The binder covered a surface of the PTS system fructose-specific EIIABC component from Bacillota where a leucine-rich helical stretch runs beside several loops, with charged side chains around the rim. It was an 84-residue minibinder that met this surface with its second and third helices.

Target sequence: MKNTELINEELIEIESNATTKEEALFEVATIAYNAGRVTNKEFYYTCLLDRERESTTGFGNGFAIPHAKEDIVKEPTIIVVRLNNEVSWNSLDNKPVKMLVALAIPEKYKGITHLKLLANLSENLLEEEFRKQLLYATNKEGLCVTIKKIMEG

Starting binder: QEEEELSPEERRRLRRVRRLLQRLRAIAEEAEEHGHPDLAEEILSFFEHAAEELESPKVSEQAVIAVEFLRNNYRLELEELLEQ

Predicted structure:
Amino acid sequence: MKNTELINEELIEIESNATTKEEALFEVATIAYNAGRVTNKEFYYTCLLDRERESTTGFGNGFAIPHAKEDIVKEPTIIVVRLNNEVSWNSLDNKPVKMLVALAIPEKYKGITHLKLLANLSENLLEEEFRKQLLYATNKEGLCVTIKKIMEG
Amino acid sequence: QEEEELSPEERRRLRRVRRLLQRLRAIAEEAEEHGHPDLAEEILSFFEHAAEELESPKVSEQAVIAVEFLRNNYRLELEELLEQ
Repeated sequence: MKNTELINEELIEIESNATTKEEALFEVATIAYNAGRVTNKEFYYTCLLDRERESTTGFGNGFAIPHAKEDIVKEPTIIVVRLNNEVSWNSLDNKPVKMLVALAIPEKYKGITHLKLLANLSENLLEEEFRKQLLYATNKEGLCVTIKKIMEG
Repeated sequence: QEEEELSPEERRRLRRVRRLLQRLRAIAEEAEEHGHPDLAEEILSFFEHAAEELESPKVSEQAVIAVEFLRNNYRLELEELLEQ
């Protein structure tokens, strides 16, 4: 096993046509699987759905942070999906979602690791400039660089 | 004292923030009591950085919502740990 980036361009979709939460979460799982980050697409999708049922992952201002911790996750991973359509997510601000920043965390990193990442993302998402950089990025490369900056440093 | 100078909406927001911070402290205390000091430490670290800004009458609605989002996730983690 080698050093693996939290995110790369394979983990980013900027023109998703998903129209429901379920479609969007299935796309997140598909991206993670195709990039080799989870070993079972359908199981990871089910885990994301199960987490959503506990409480919304809809952060607000058009963003959701879907997340789940499972043995089938190989490395800490961020998956980004920008939606062409607004999708209902029962977000805490009662507004629809246009951007997903999903976290996949291996079970061996359980405990506070995902909570540290959630706090970091939440703090950055409070900044309007950061939200605009993600929402209006014109390509995957720019989006990837923006996210790497907050996660690496 | 500062509540007397605030609009009704600002007063409601400040009261909501105070309740959220109180609940965060309770989650941390329960985590410590049941042998999960790493979770308690993470919550207390967040509380130490957030309380000063969040108890300000200038707190944004989005900041309050972010605290609620994180509180929900801290609560879920504690519940999972207690079920193990």

All structures and binding outcomes here are computed predictions, with no affinity measurements behind them. Each mutant was made from the working design, meaning the best binder up to that point.

The first mutant was A63M/F69I, in helix 3. A63 had only grazed target L126, while F69 sat among target T57, F59, I65, L92 and L118. In predicted binding, this was a large step backward from the starting design. The mutant could not be placed reliably on the target, so its contacts were unknown. Losing the aromatic ring was a plausible cause, though A63M may have contributed.

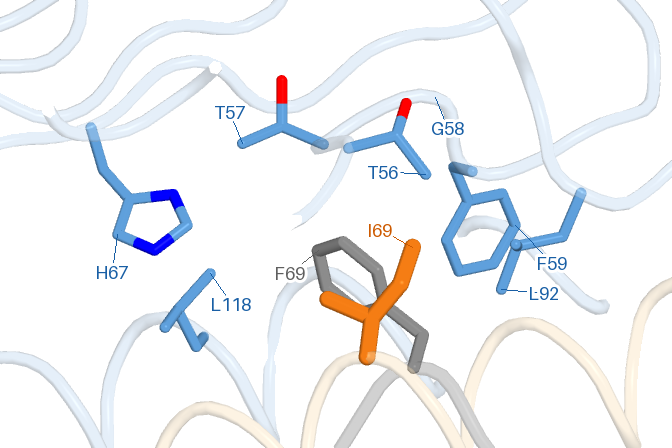
F69I, with the old side chain in gray, the new one in orange, and target residues including T57, F59, L92 and L118 in blue. In every panel, a dashed line is a polar contact in that particular model; the text follows the consensus of the predictions, so the two can differ.

Next came D38E/Q62L. D38 in helix 2 had rested against target I112, and Q62 in helix 3 had hydrogen-bonded to target N61. Following these changes, the binder was expected to bind more tightly, and it became the working design. E38 still touched target I112, while L62 lay against target F59, G60, N61 and L126. Leucine probably helped by covering that partly hydrophobic patch, although it was never tested alone.

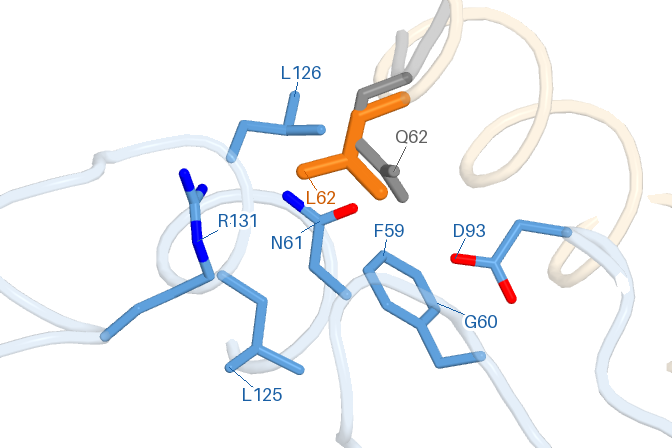
Q62L with target F59, G60, N61 and L126.

R23E/R25Q/H49R altered two helix 1 residues with no lasting target contact, plus H49 in helix 2, which had hydrogen-bonded to target E123. The model indicated improved binding, and all three changes were carried forward. R49 formed a salt bridge with target E123, and binder F46 settled against the same glutamate. E23 and Q25 stayed off the interface, which made the longer side chain at 49 the likeliest contributor.

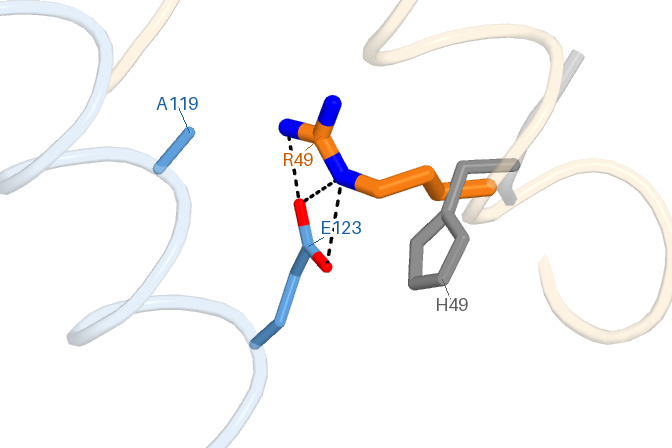
H49R with target A119 and E123.

I65P/E77R changed helix 3, where binder I65 had touched target L92 and D93, and E77 had paired with target K69 while leaning on target L115. In computed binding, this mutant fell far short of the working design. P65 only brushed the target loops, and binder L62 lost target F59. R77 stayed on target L115 but switched its salt bridge to target E107. Proline lacks the backbone NH needed for helical hydrogen bonding, so it was the stronger suspect.

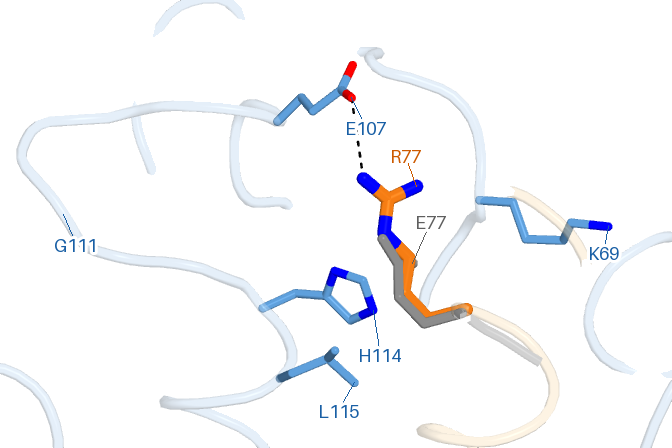
E77R with target K69, E107 and L115.

S7N/K58R/N73E combined two loop changes off the interface with one in helix 3, where N73 had hydrogen-bonded to target R51 and H67 and touched target L118. The upshot was about the same predicted binding, so the working design stayed. E73 kept those partners and now formed a salt bridge with target R51. The cost of partly burying a charge may have offset the added attraction.

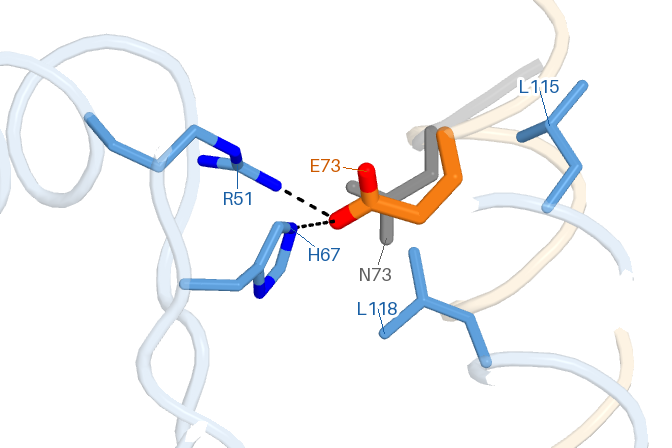
N73E with target R51, H67 and L118.

A66M/F69L/L70V changed the middle of helix 3. A66 had touched target F59 and L126, F69 had occupied its pocket, and L70 had lain against target L118, A119 and S122. Relative to the working design, this made a much poorer binder in the model. M66 reached additionally to target S122 and E123, but L69 lost target I65, and V70 retained only target A119. The smaller side chains probably left gaps, though crowding by methionine could also have mattered.

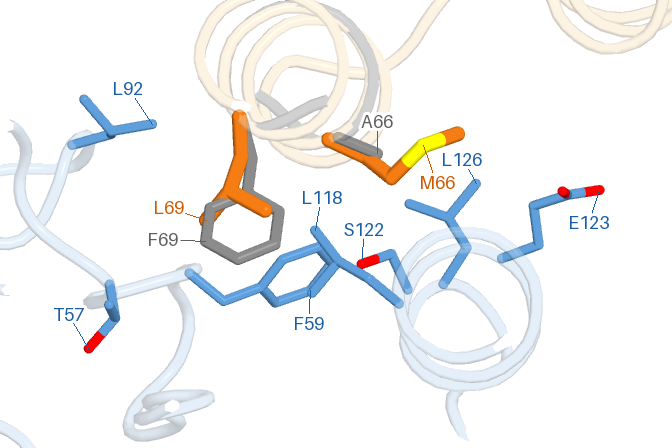
F69L and A66M with target T57, F59, L92, L118, S122 and L126.

In E38R/Y74L, the original glutamate had touched target I112, and the helix 3 tyrosine had touched target L115. For predicted binding, the pair was a major setback. Both new residues kept those partners, while binder F46 lost target E123 and binder E77 gained a hydrogen bond to the backbone of target G111. These contacts did not explain so large a drop. Either the charge reversal or the missing ring could have been responsible.

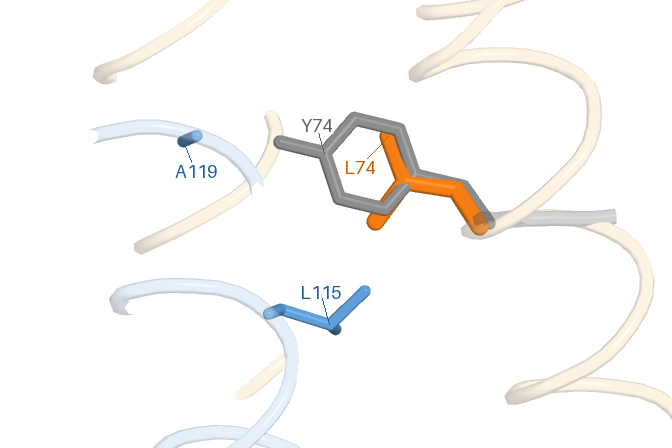
Y74L with target L115 and A119.

F69Y/L76D added a hydroxyl to the ring in the pocket and replaced a helix 3 leucine that had rested on target E54. After these changes, the binder was expected to bind far less tightly. No dependable bound arrangement emerged. The hydroxyl may have suited the largely nonpolar pocket poorly, and aspartate may have been repelled by target E54.

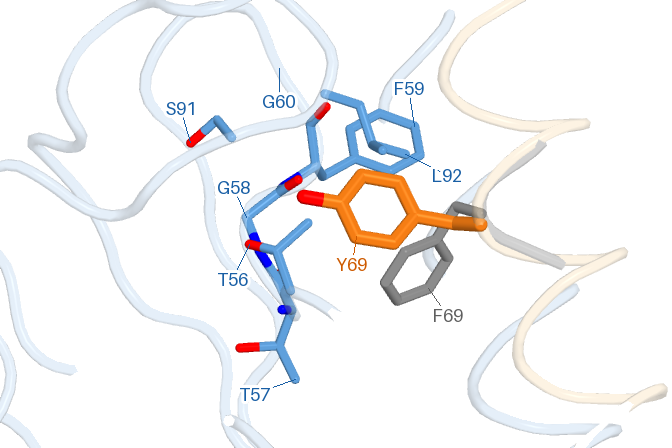
F69Y laid onto the earlier design's pose, with target T57, F59, S91 and L92.

A50M/L81F involved positions in helices 2 and 3, neither in consistent contact with the target. The calculation returned improved binding, and this mutant became the working design. M50 reached target E123 and L126, whereas F81 made no lasting contact. Methionine probably extended the interface onto surface that alanine was too short to cover, although the two changes were not separated.

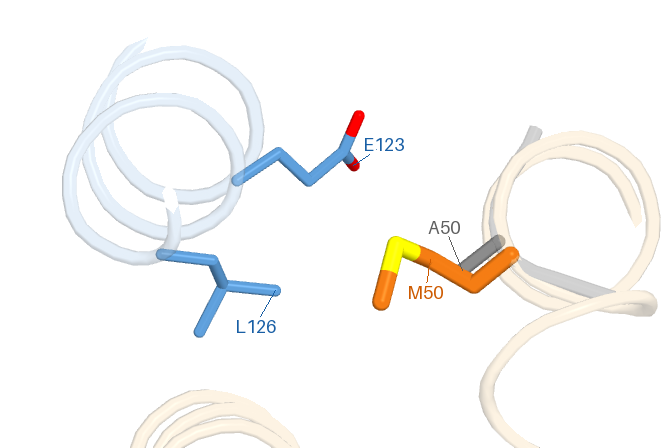
A50M with target E123 and L126.

V17A/N73E paired a helix 1 position off the interface with the asparagine that bonded to target R51 and H67. Its modelled binding paralleled that of the working design, and it was not kept. E73 again formed a salt bridge with target R51. Gains and losses elsewhere may have balanced out: for example, binder E42 gained a salt bridge to target K116, while binder F69 lost target L118.

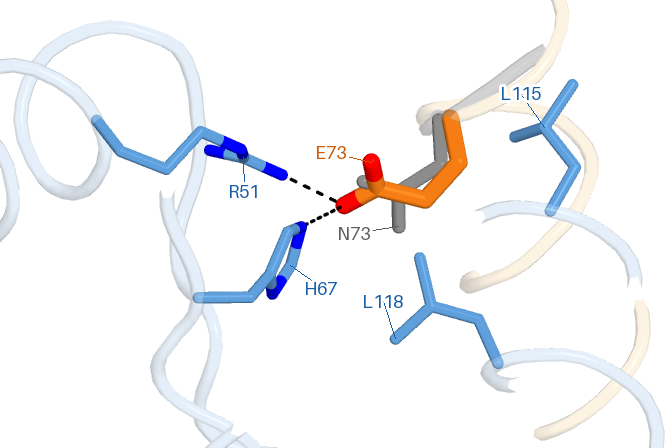
N73E beside target R51, H67, L115 and L118.

L70M/N73E replaced that asparagine together with the leucine lying against target L118, A119 and S122. Here the prediction came down to roughly unchanged binding, and the working design stood. M70 kept the leucine's partners and E73 paired with target R51, though binder F69 again lost target L118. Methionine appeared large and hydrophobic enough to stand in for leucine.

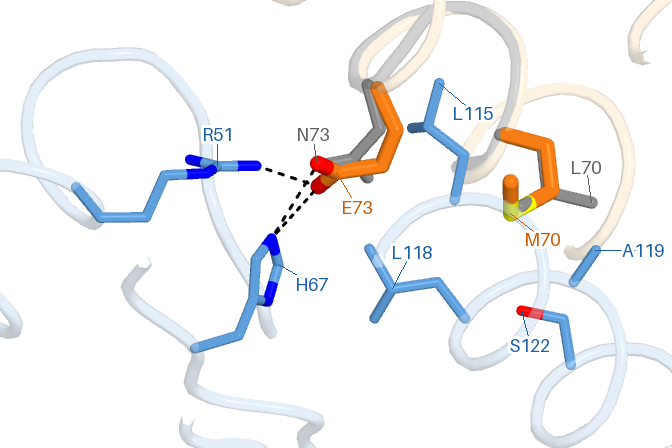
N73E and L70M with target R51, H67, L118, A119 and S122.

K58R/L70M changed the same leucine on the target helix, along with a loop lysine that had no regular partner on the target. Compared with the working design, it was computed to be an equivalent binder and was not adopted. M70 preserved the existing contacts, which probably explained the tie. Added packing of binder R49 against target E123, and of binder E53 against target L126, brought no evident benefit.

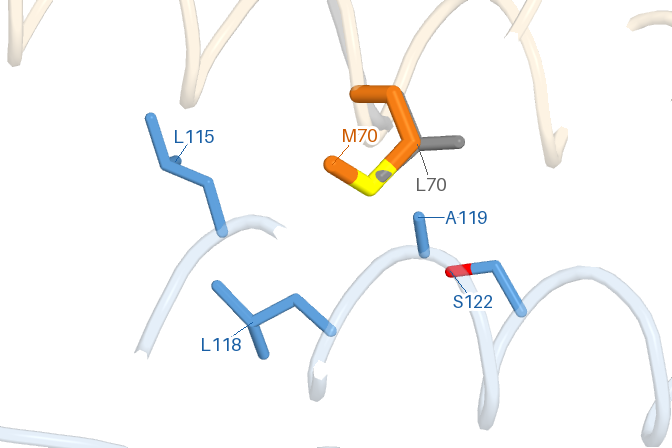
L70M with target L118, A119 and S122.

R49M/L70M put methionine both at that leucine and in place of the arginine salt-bridged to target E123. In predicted binding it was neither a gain nor a loss, and it was set aside. M70 behaved as before, and M49 lay along target A119, N120 and E123, with some contacts shifting elsewhere. The salt bridge therefore looked replaceable, perhaps because a long side chain could cover this surface with or without a charge.

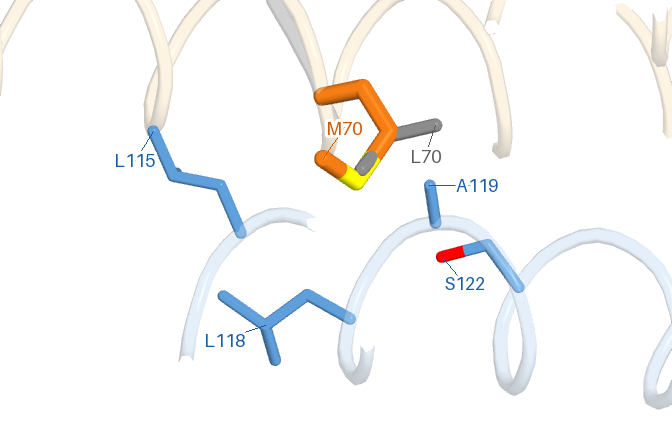
L70M beside target L115, L118, A119 and S122.

L70M/N73D again changed the two neighbours of target L118, this time giving aspartate to the position facing target R51 and H67. With these changes, the binder was expected to hold about as tightly as the working design, which remained in place. M70 kept its contacts, and D73 formed a salt bridge with target R51 and a hydrogen bond with target H67. This site seemed content with an oxygen acceptor, whether neutral or charged.

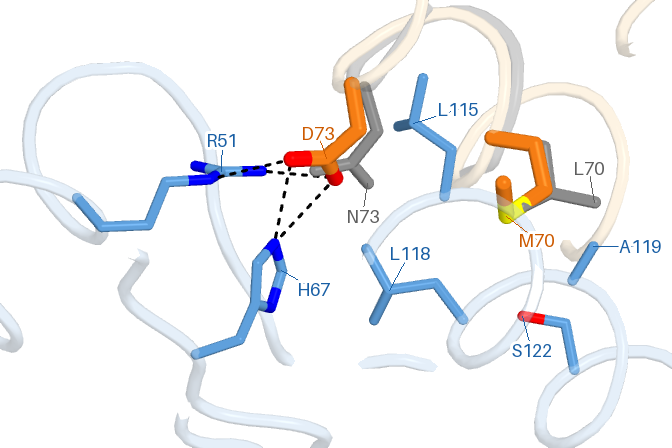
N73D and L70M with target R51, H67, L118 and A119.

A63Q/F69Y/E77L changed the alanine touching target L126, the phenylalanine in the pocket, and the glutamate contacting target K69 and L115. Its computed binding underperformed that of the working design. Q63 stayed on target L126, and L77 touched target G111 and L115 without a salt bridge. Y69 hydrogen-bonded to the backbone of target I65 but lost target L118, and binder M50 lost target L126. Accommodating the hydroxyl may have disturbed the packing, though the other changes could share the blame.

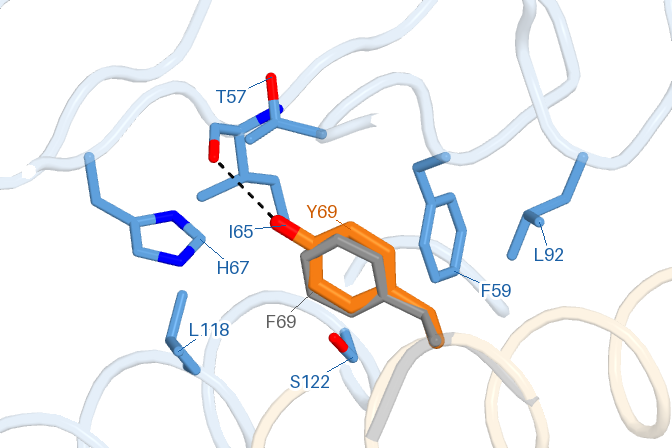
F69Y with target T57, F59, I65, L92 and L118.

E68A/E77A trimmed two helix 3 glutamates, the first touching target L92 and the second contacting target K69 and L115. The model reported essentially unaltered binding, and neither change was kept. A68 only skimmed target L92, A77 still touched target L115, and binder F81 picked up target G111. The salt bridge to target K69 thus appeared dispensable, suggesting that its loss alone had not caused the earlier setbacks involving position 77.

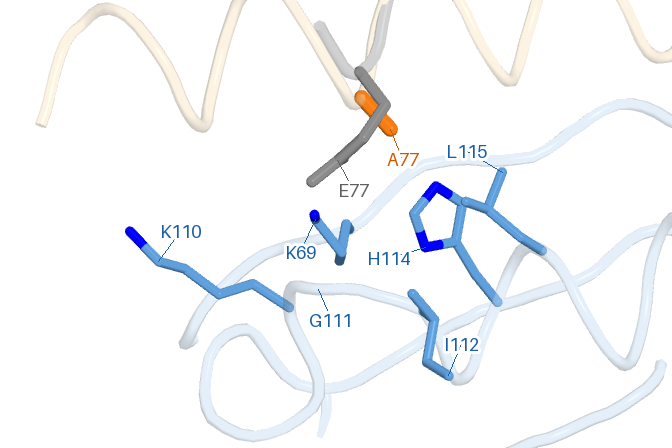
E77A with target K69, G111 and L115.

The best design overall carried D38E/Q62L, R23E/R25Q/H49R and A50M/L81F. It was predicted to bind far better than the starting binder, with a confidently modelled interface.

Final binder: QEEEELSPEERRRLRRVRRLLQELQAIAEEAEEHGHPELAEEILSFFERMAEELESPKVSELAVIAVEFLRNNYRLELEEFLEQ

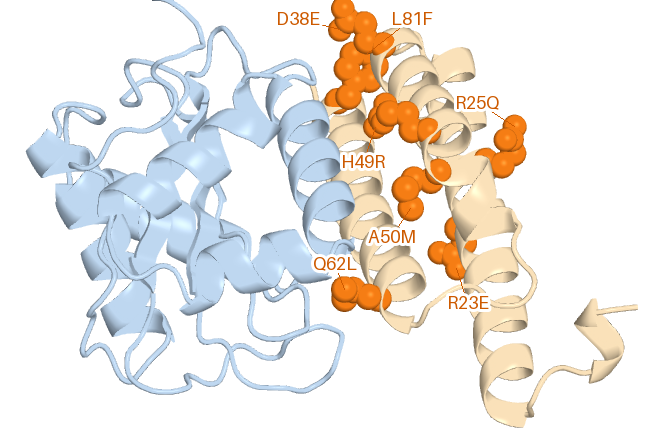
The whole final complex, with the target in pale blue, the binder in pale orange, and side chains that differ from the start as orange spheres.

For this target, the predictions favored a hydrophobic face on binder helix 3: phenylalanine at 69 in the pocket around target F59, L92 and L118, leucine at 62, and leucine or methionine at 70. The best design also retained binder I65, A66 and Y74. On helix 2, they favored long side chains reaching toward target E123 and L126, with arginine or methionine at 49 and methionine at 50, while binder E38 and E42 covered target I112. Binder position 73 accepted asparagine, aspartate or glutamate opposite target R51 and H67, and positions 68 and 77 tolerated alanine.

The predictions argued against replacing binder F69, even with tyrosine, and against proline at 65. They also disfavored the combinations that enlarged 66 while shrinking 69 and 70, or put arginine at 38 with leucine at 74. Every mutant carried several changes, so these preferences remained inferences, but well-fitted packing generally seemed to matter more than an extra salt bridge.